Side-chain requirements for an antibody Fv against a HicA toxin

A binder at this site must accommodate a flexible loop rich in glycine and serine, polar side chains on adjacent strands, and a helix whose hydrophobic residues lie among charged ones. The target is the toxin component of a bacterial HicA family toxin-antitoxin system. All structures and binding outcomes described here are computed, not measured.

Target sequence: MSKWDKLLEKIGSLSKDMRFDELRKVLESYGYRMSQPKGGSSHCTFRKEGCRPVTIPKHEPIKKVYVEMVKEVIESEVDTDDAE

Starting Fv: VH: EVQLQESGPSLVKPSQTLSLTCSVTGDSITSGIWSWIRKFPGNKLEYMGYIDDSGITYYHPSLKSRISITRDTSKNQHYLQLSSVTTEDTATYYCANLFDNYWGEGTLVTVSA VL: DIVLTQSPATLSVTPGDSVSLSCRASQSVLELLHWYQQKSHESPRLLIKYADELESGIPSRFSGSGSGTDFTLSINSVETEDFGMYFCQQSYQLPFTFGGGTKLEIK

In silico complex, binder last:
Amino acid sequence: MSKWDKLLEKIGSLSKDMRFDELRKVLESYGYRMSQPKGGSSHCTFRKEGCRPVTIPKHEPIKKVYVEMVKEVIESEVDTDDAE
Amino acid sequence: EVQLQESGPSLVKPSQTLSLTCSVTGDSITSGIWSWIRKFPGNKLEYMGYIDDSGITYYHPSLKSRISITRDTSKNQHYLQLSSVTTEDTATYYCANLFDNYWGEGTLVTVSA
Amino acid sequence: DIVLTQSPATLSVTPGDSVSLSCRASQSVLELLHWYQQKSHESPRLLIKYADELESGIPSRFSGSGSGTDFTLSINSVETEDFGMYFCQQSYQLPFTFGGGTKLEIK
């Protein structure tokens, strides 16, 4: 199982051990970019043209609701890709 | 202790620009996401937008043509400008950080001829 | 935009009564639903975050429940300082939105 497949499995199971950097990598792989890599804010906003911004906290452990939010974001991208 | 205080004119004439200042003490505005929220007569609350720690903004789509949120990090202040106001813009205006749970005291702005 | 519908609009009670306030979202907001109290001439005060987490310093007579689209704020044994407005707010999607409020007043 690839590192990427394991990461997607963690998201799918709403892992309690999810790290901020793992959520960042997933969002970035779907075309989102972090507003400012070195910002001092407790939360980071990820942006993608044509999509609503996604704001998640930096503080670990990441709350399950934010793992679920990211899961919904990537699932909507899969649905879009299928429609192509 | 983090404190937020709104300031600016309490009366603005229609078609003018509403300008408010949020002064932040006890924390740096480069460490937060700072929002403007207004409460209309009748207790309706509207999220207007924010400026983030890097200076990038988000605006409510209904306000996007009239709103500007800016900051001055050396004064630890952020600002709201709302152009072309009408009486429908009469509200109590709050600055806030919803993510860290800080609210200003609010300032009533009345738009009247 | 996500519409939050609060009911009832007004709730008249006697101190000591227990009450429940409803907030319904027009689409799922997961657990990203928060409850505020606002008394006259005051700023909103966060009571419950993430549907069911009590904010530090808030009395334990307040509790929250729900997920997705249906949420409830409960107050066990209402005290005189609890009268005022109550708002739900979602942080699932920008623009963040607030419910229309429930006024809790003395009977």
């Amino acid at each position: 199982m690839s590192k990427w497949d394991k990461l997607l499995e963690k998201i799918g199971s709403l892992s309690k051990d999810m790290r901020f950097d793992e959520l960042r990598k997933v969002l970035e792989s779907y075309g989102y970019r972090m507003s400012q890599p070195k910002g001092g804010s407790s939360h980071c906003t990820f942006r993608k043209e044509g999509c609503r911004p996604v704001t998640i906290p930096k503080h670990e452990p990441i709350k399950k609701v934010y793992v679920e939010m990211v899961k919904e974001v990537i699932e909507s991208e899969v649905d879009t890709d299928d429609a192509e | 202790e983090v404190q937020l205080q709104e300031s600016g004119p309490s009366l603005v004439k229609p078609s003018q620009t509403l300008s408010l200042t949020c002064s932040v003490t006890g924390d740096s505005i480069t460490s937060g996401i700072w929002s403007w929220i207004r409460k209309f007569p009748g207790n309706k609350l509207e999220y207007m937008g924010y400026i983030d720690d890097s200076g990038i903004t988000y605006y409510h789509p209904s306000l996007k043509s009239r709103i500007s949120i800016t900051r001055d990090t050396s004064k630890n202040q952020h600002y709201l400008q709302l152009s072309s106001v009408t009486t429908e813009d009469t509200a109590t205006y709050y600055c806030a950080n919803l993510f860290d749970n800080y609210w200003g005291e609010g300032t009533l702005v009345t738009v009247s001829a | 935009d996500i519409v939050l519908t609060q009911s009832p609009a007004t709730l008249s009670v006697t101190p000591g009564d227990s009450v429940s306030l409803s907030c319904r979202a027009s689409q799922s907001v997961l657990e990203l639903l928060h409850w505020y109290q606002q008394k006259s001439h005051e700023s909103p005060r966060l009571l419950i975050k993430y549907a069911d987490e009590l904010e530090s310093g808030i009395p334990s007579r307040f509790s929250g429940s729900g997920s997705g689209t249906d949420f409830t704020l409960s107050i066990n044994s209402v005290e005189t300082e609890d009268f005022g407005m109550y708002f739900c707010q979602q942080s699932y999607q920008l623009p963040f939105t607030f419910g229309g409020g429930t006024k809790l007043e003395i009977k």

Binder residues are marked HC (heavy chain) or LC (light chain) and numbered sequentially along each chain; unmarked residues belong to the target. Each variant is built on, and compared with, the best design so far.

The first variant is HC Tyr58→Trp/HC Asp100→Ala/LC Leu32→Val/LC Tyr50→Asn. HC Tyr58 grazes Arg47 and Pro53, and HC Asp100 hydrogen-bonds to Ser42. LC Leu32 and LC Tyr50 rest against Val65 and Tyr66, with LC Tyr50 also contacting Lys63 and hydrogen-bonding to Tyr66. The combination greatly weakens predicted binding. No reliable complex emerges; smaller side chains may leave the helix poorly covered, but no single mutation can be blamed.

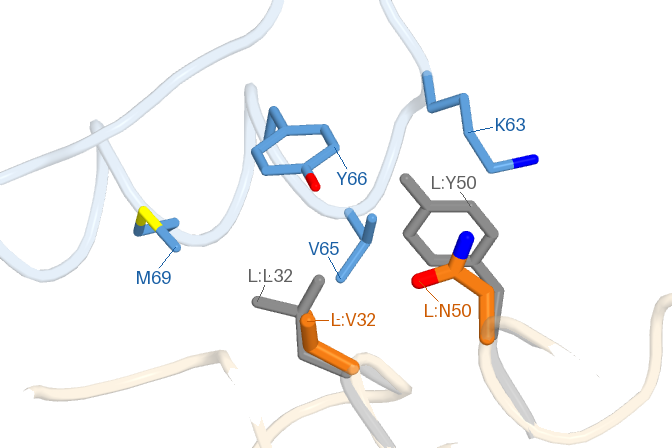
LC Tyr50→Asn and LC Leu32→Val overlaid on the earlier pose near Val65 and Tyr66, with old side chains gray, new ones orange and target residues blue. Dashes in these pictures mark polar contacts in a single prediction; the description keeps to bonds found in a majority of the models.

HC Asp53→Ser alters a CDR-H2 residue that lies against Ser41 in the target loop. With this mutation, predicted binding is severely compromised. The model cannot place the binder with confidence, suggesting that the loop needs the reach or charge of the carboxylate.

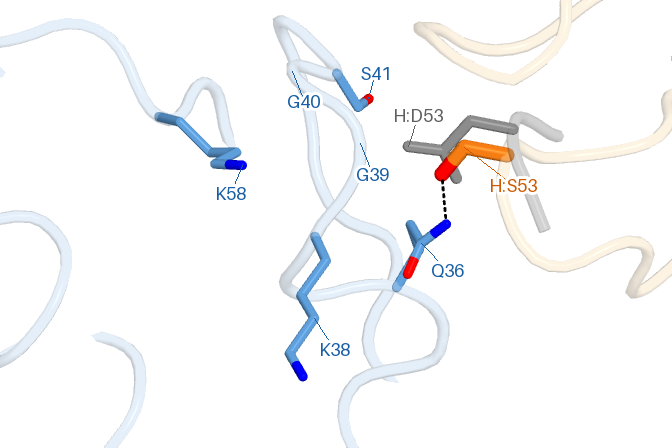
HC Asp53→Ser beside Gly39, Gly40 and Ser41.

In HC Ser54→Tyr/HC Ile56→Gln/HC Tyr58→Gln/LC Leu30→Glu, the original HC residues contact Gln36, brush Ser35 and Arg47, and brush Arg47 and Pro53, respectively. LC Leu30 sits against Val65, Glu68, Met69 and Glu72. The set pushes predicted binding sharply downward. The binding mode is unresolved, though placing a carboxylate beside the helix glutamates is one plausible liability.

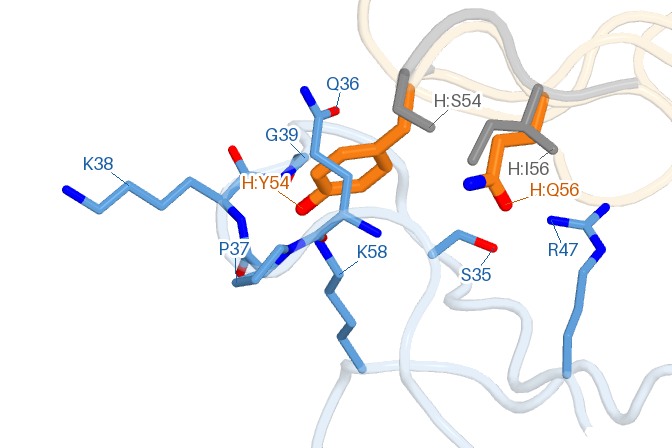
HC Ser54→Tyr and HC Ile56→Gln overlaid on the earlier pose near Ser35, Gln36 and Arg47.

HC Thr30→Val/HC Ile56→Glu/HC Phe99→Tyr/LC Leu30→Met revisits HC 56 and LC 30, and also replaces a threonine skimming Gly40 and a CDR-H3 phenylalanine lying on His43 and Thr55. It is predicted to leave complex formation essentially unaffected and is not retained. HC Glu56 forms salt bridges with Arg33 and Arg47 and a hydrogen bond to Ser35, while HC Tyr99 keeps the ring's contacts. HC Val30 skims Gly39, and LC Met30 loses Met69. Gains and losses may cancel, or the exposed salt bridges may be worth little.

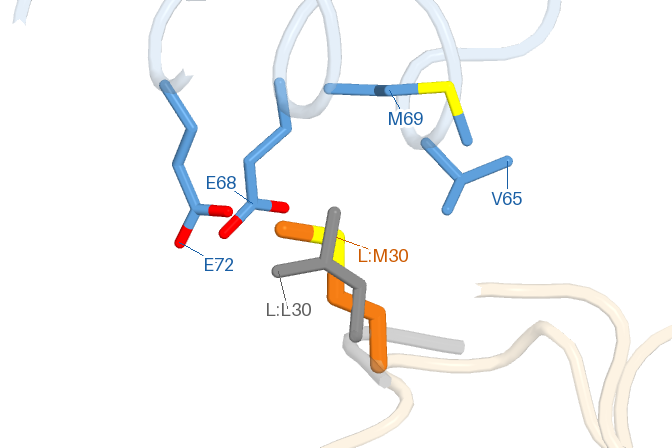
LC Leu30→Met beside Val65, Glu68, Met69 and Glu72.

HC Ile33→Phe/HC Tyr50→Gly/HC Phe99→Leu/LC Glu53→Gln changes both HC residues resting on His43, a tyrosine hydrogen-bonded to Thr45 and Arg47, and a glutamate paired with Lys63. It weakens predicted binding. HC Leu99 still meets His43 and Thr55, but HC Phe33 and HC Gly50 make no lasting contact, and LC Gln53 reduces the salt bridge to a hydrogen bond. Any of these losses could contribute.

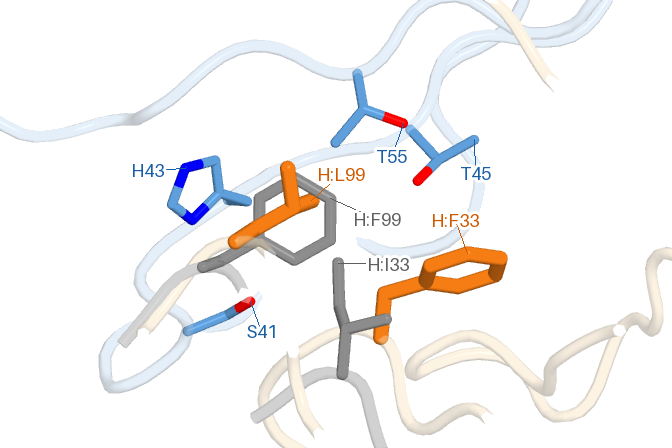
HC Phe99→Leu and HC Ile33→Phe near His43, Thr45 and Thr55.

LC Glu53→Asp shortens the CDR-L2 partner of Lys63 while keeping its charge. If it were made, binding would be expected to suffer. The binder shifts, and the aspartate hydrogen-bonds to Ser42 instead. Together with the glutamine variant, this suggests that pairing with Lys63 takes both length and charge.

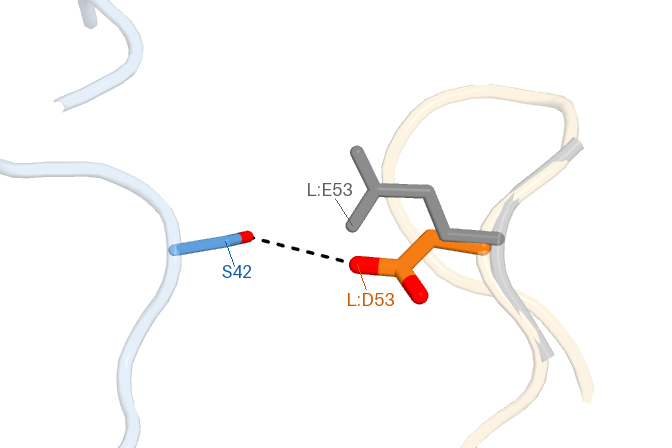
LC Glu53→Asp near Ser42, with the old binder overlaid on the new pose.

LC Tyr92→Pro replaces the CDR-L3 side chain that hydrogen-bonds to Glu72. It pushes predicted binding downward. Proline only grazes Pro53, and in the shifted pose LC Leu94 takes over from LC Gln93 against Arg52, while HC Asp53 pairs with Arg33. These new contacts apparently do not offset losing the link to the helix.

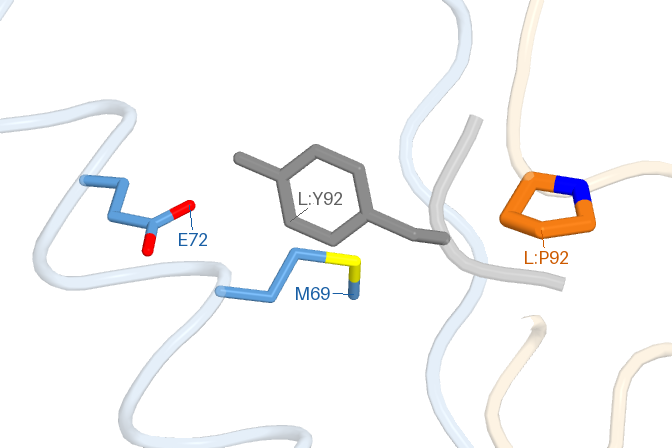
LC Tyr92→Pro near Met69 and Glu72.

LC Leu32→Phe enlarges the CDR-L1 residue lying on Val65 and Tyr66. It is predicted to disfavor complex formation. The ring contacts Thr55, Tyr66 and Met69 but gives up Val65, the binder moves, and LC Leu94 again replaces LC Gln93 at Arg52. Leucine's shape probably fits this patch better.

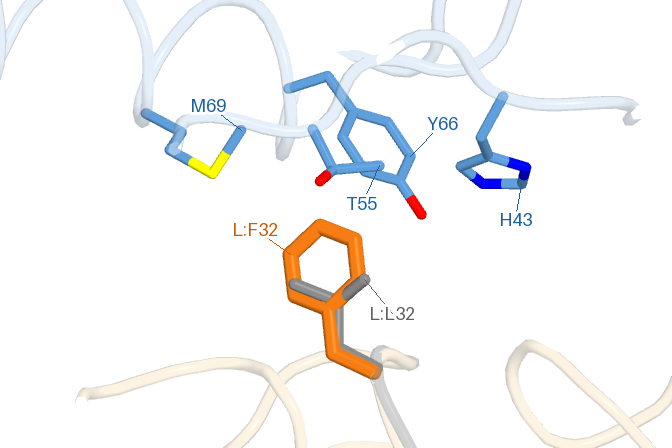
LC Leu32→Phe near Thr55, Tyr66 and Met69, with the old binder overlaid on the new pose.

HC Ile33→Tyr changes a CDR-H1 residue that rests on His43. It strengthens predicted binding and is carried forward. Tyrosine keeps His43, adds contact with Ser41, and hydrogen-bonds to Gln36 and to Thr45, including its backbone. The hydroxyl probably matters on this polar surface, since phenylalanine found no steady partner here, albeit alongside other mutations.

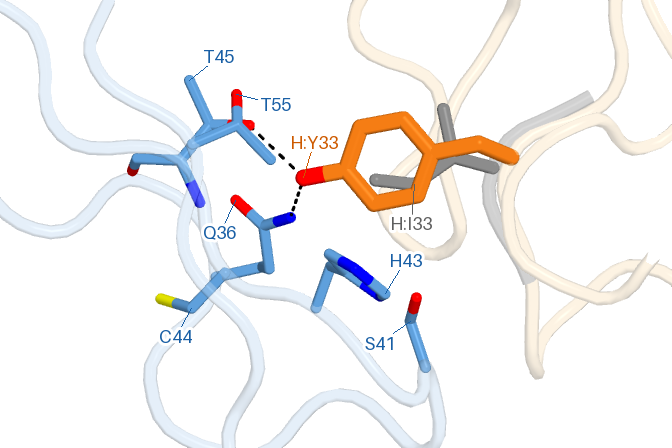
HC Ile33→Tyr among Gln36, Ser41, His43 and Thr45.

HC Ser31→Asn lengthens a CDR-H1 side chain lying against Gly40. With it, binding is expected to improve, and the mutation is kept. Asparagine makes only glancing contact with Gly40, Ser41 and Ser42, which does not explain the gain.

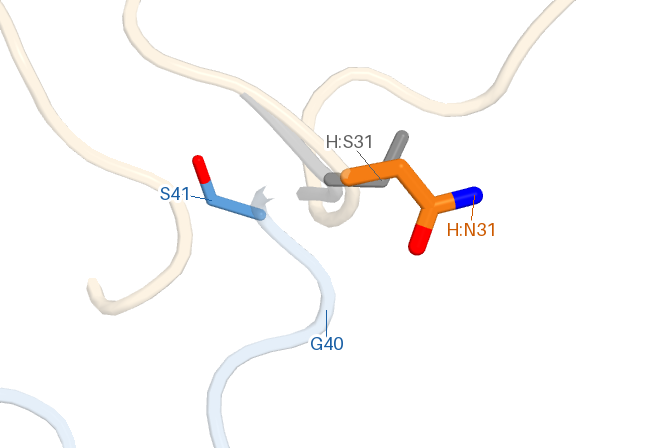
HC Ser31→Asn beside Gly40 and Ser41.

HC Asp53→Ser is now tested in this background, where the aspartate lies against Gly39 and Ser41 and hydrogen-bonds to Gln36 and the backbone of Gly40 and Ser41. It pushes predicted binding steeply downward. Serine merely brushes Pro37, Lys38 and Ser41; HC Tyr33 trades Ser41 for packing on Thr45, and HC Ile56 leaves Ser35. A carboxylate can accept several backbone hydrogen bonds at once, which likely explains why serine falls short in both backgrounds.

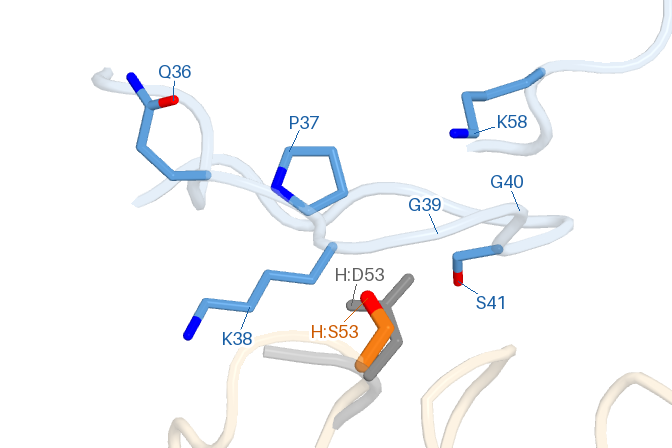
HC Asp53→Ser beside Gln36, Pro37, Lys38, Gly40 and Ser41.

HC Thr30→Ser/HC Asp53→Lys/HC Phe99→His/LC Leu32→Phe alters the same aspartate, a threonine whose backbone bonds to that of Gly40, and the residues covering His43/Thr55 and Val65/Tyr66. It is predicted to disfavor complex formation strongly. No dependable pose results. Lysine cannot accept the loop's hydrogen bonds, and LC Phe32 was unfavorable alone, but their shares cannot be separated.

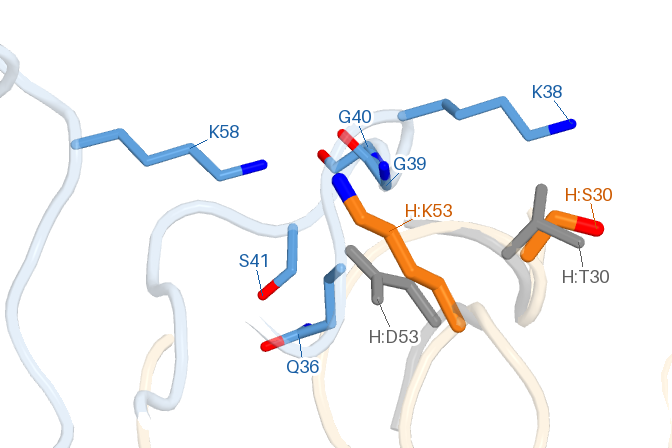
HC Asp53→Lys and HC Thr30→Ser overlaid on the earlier pose near Gln36, Gly40 and Ser41.

In HC Ile29→Val/HC Asp52→Glu/HC Phe99→Tyr/LC Glu31→Ala, the isoleucine has no steady target contact, the aspartate now lies against Gln36, the phenylalanine covers His43 and Thr55, and the glutamate sits near the like-charged Glu68. The set strengthens predicted binding and is adopted. HC Glu52 hydrogen-bonds to Gln36 and forms a salt bridge with Arg47, LC Ala31 meets Val65, HC Tyr99 keeps the ring's contacts, and HC Val29 stays off the target. HC Asp53 gains packing on Gln36, while HC Tyr33 loses Ser41 and HC Ile56 loses Ser35. Longer acidic reach and relieved repulsion are plausible causes, though neither is isolated.

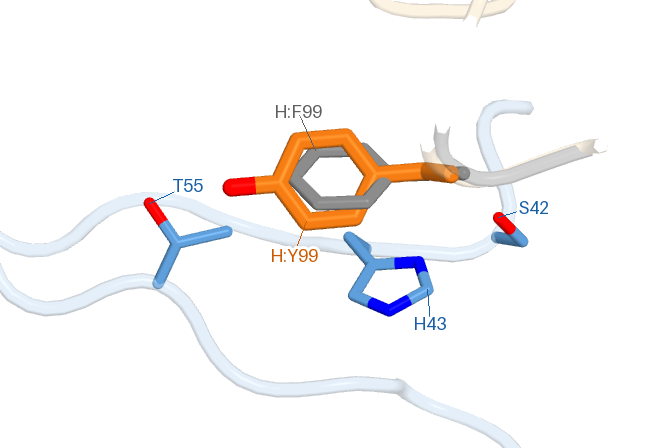
HC Phe99→Tyr beside Ser42, His43 and Thr55.

HC Asn31→Arg/HC Tyr33→Ile/HC Glu52→Asp/HC Asp53→Ser changes the residue against Gly40, the tyrosine bonded to Gln36 and Thr45, the glutamate bridging Gln36 and Arg47, and the loop-binding aspartate. If these were made, predicted binding would be badly compromised. HC Arg31 bonds to Ser41 through backbone and HC Asp52 retains Arg47, but HC Ile33 only skims the strands and HC Ser53 rests on Pro37. Dismantling the hydrogen bonds around Gln36 and the loop is the likely cause.

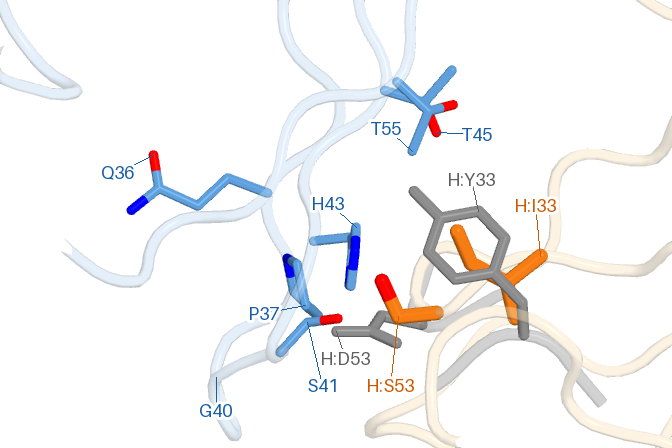
HC Tyr33→Ile and HC Asp53→Ser near Gln36, Pro37, His43 and Thr45.

LC Tyr92→Asn puts a shorter polar side chain where tyrosine both contacts and hydrogen-bonds to Glu72. It pushes predicted binding downward. Asparagine scarcely reaches Met69 and Glu72, so, as with proline, the missing long hydrogen-bond donor probably accounts for the loss.

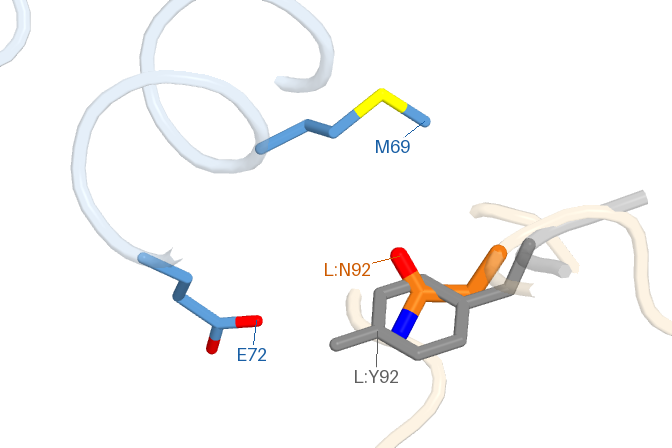
LC Tyr92→Asn near Met69 and Glu72.

HC Tyr99→Trp enlarges the ring on His43 and Thr55. It is predicted to disfavor complex formation. Tryptophan keeps both contacts, but HC Asp53 loses Gly39. The extra bulk may disturb the grip on the loop, although the contacts offer only weak evidence.

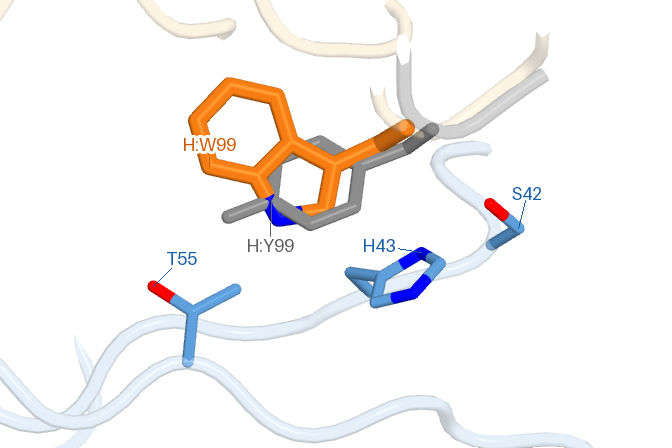
HC Tyr99→Trp beside Ser42, His43 and Thr55.

The best design overall carries HC Ile29→Val/HC Ser31→Asn/HC Ile33→Tyr/HC Asp52→Glu/HC Phe99→Tyr/LC Glu31→Ala. It is predicted to bind far better than the starting Fv, with a confidently modelled interface.

Final Fv: VH: EVQLQESGPSLVKPSQTLSLTCSVTGDSVTNGYWSWIRKFPGNKLEYMGYIEDSGITYYHPSLKSRISITRDTSKNQHYLQLSSVTTEDTATYYCANLYDNYWGEGTLVTVSA VL: DIVLTQSPATLSVTPGDSVSLSCRASQSVLALLHWYQQKSHESPRLLIKYADELESGIPSRFSGSGSGTDFTLSINSVETEDFGMYFCQQSYQLPFTFGGGTKLEIK

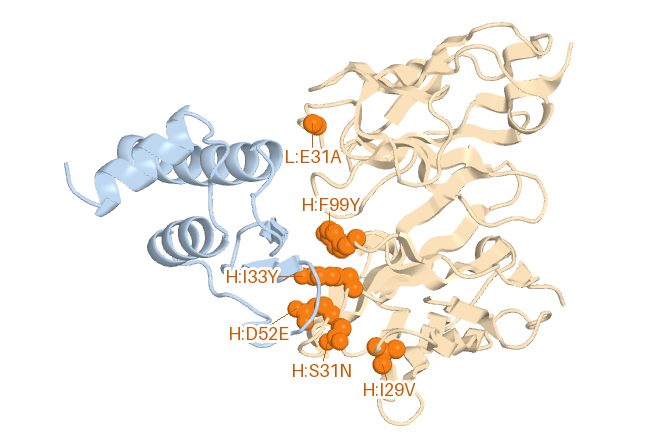
The final complex, with the target pale blue, the binder pale orange and side chains that differ from the start as orange spheres.

Against the target's loop and strands, the predictions favor aspartate at HC 53 for the Gly40 and Ser41 backbone, tyrosine at HC 33 for Gln36, His43 and Thr45, asparagine at HC 31, and phenylalanine or tyrosine at HC 99 over His43 and Thr55. Along the helix and its edge, they favor leucine at LC 32 on Val65 and Tyr66, tyrosine at LC 92 for Glu72, and glutamate at LC 53 for Lys63.

Support is less direct, coming only from combined mutations, for glutamate at HC 52 toward Arg47, alanine at LC 31, and keeping HC Tyr50, HC Asp100, LC Tyr50 and a hydrophobic LC 30. The predictions argue against replacing HC Asp53, shortening LC 53 or LC 92, adding bulk at LC 32 or tryptophan at HC 99, and, more tentatively, placing acidic side chains near Glu68 and Glu72.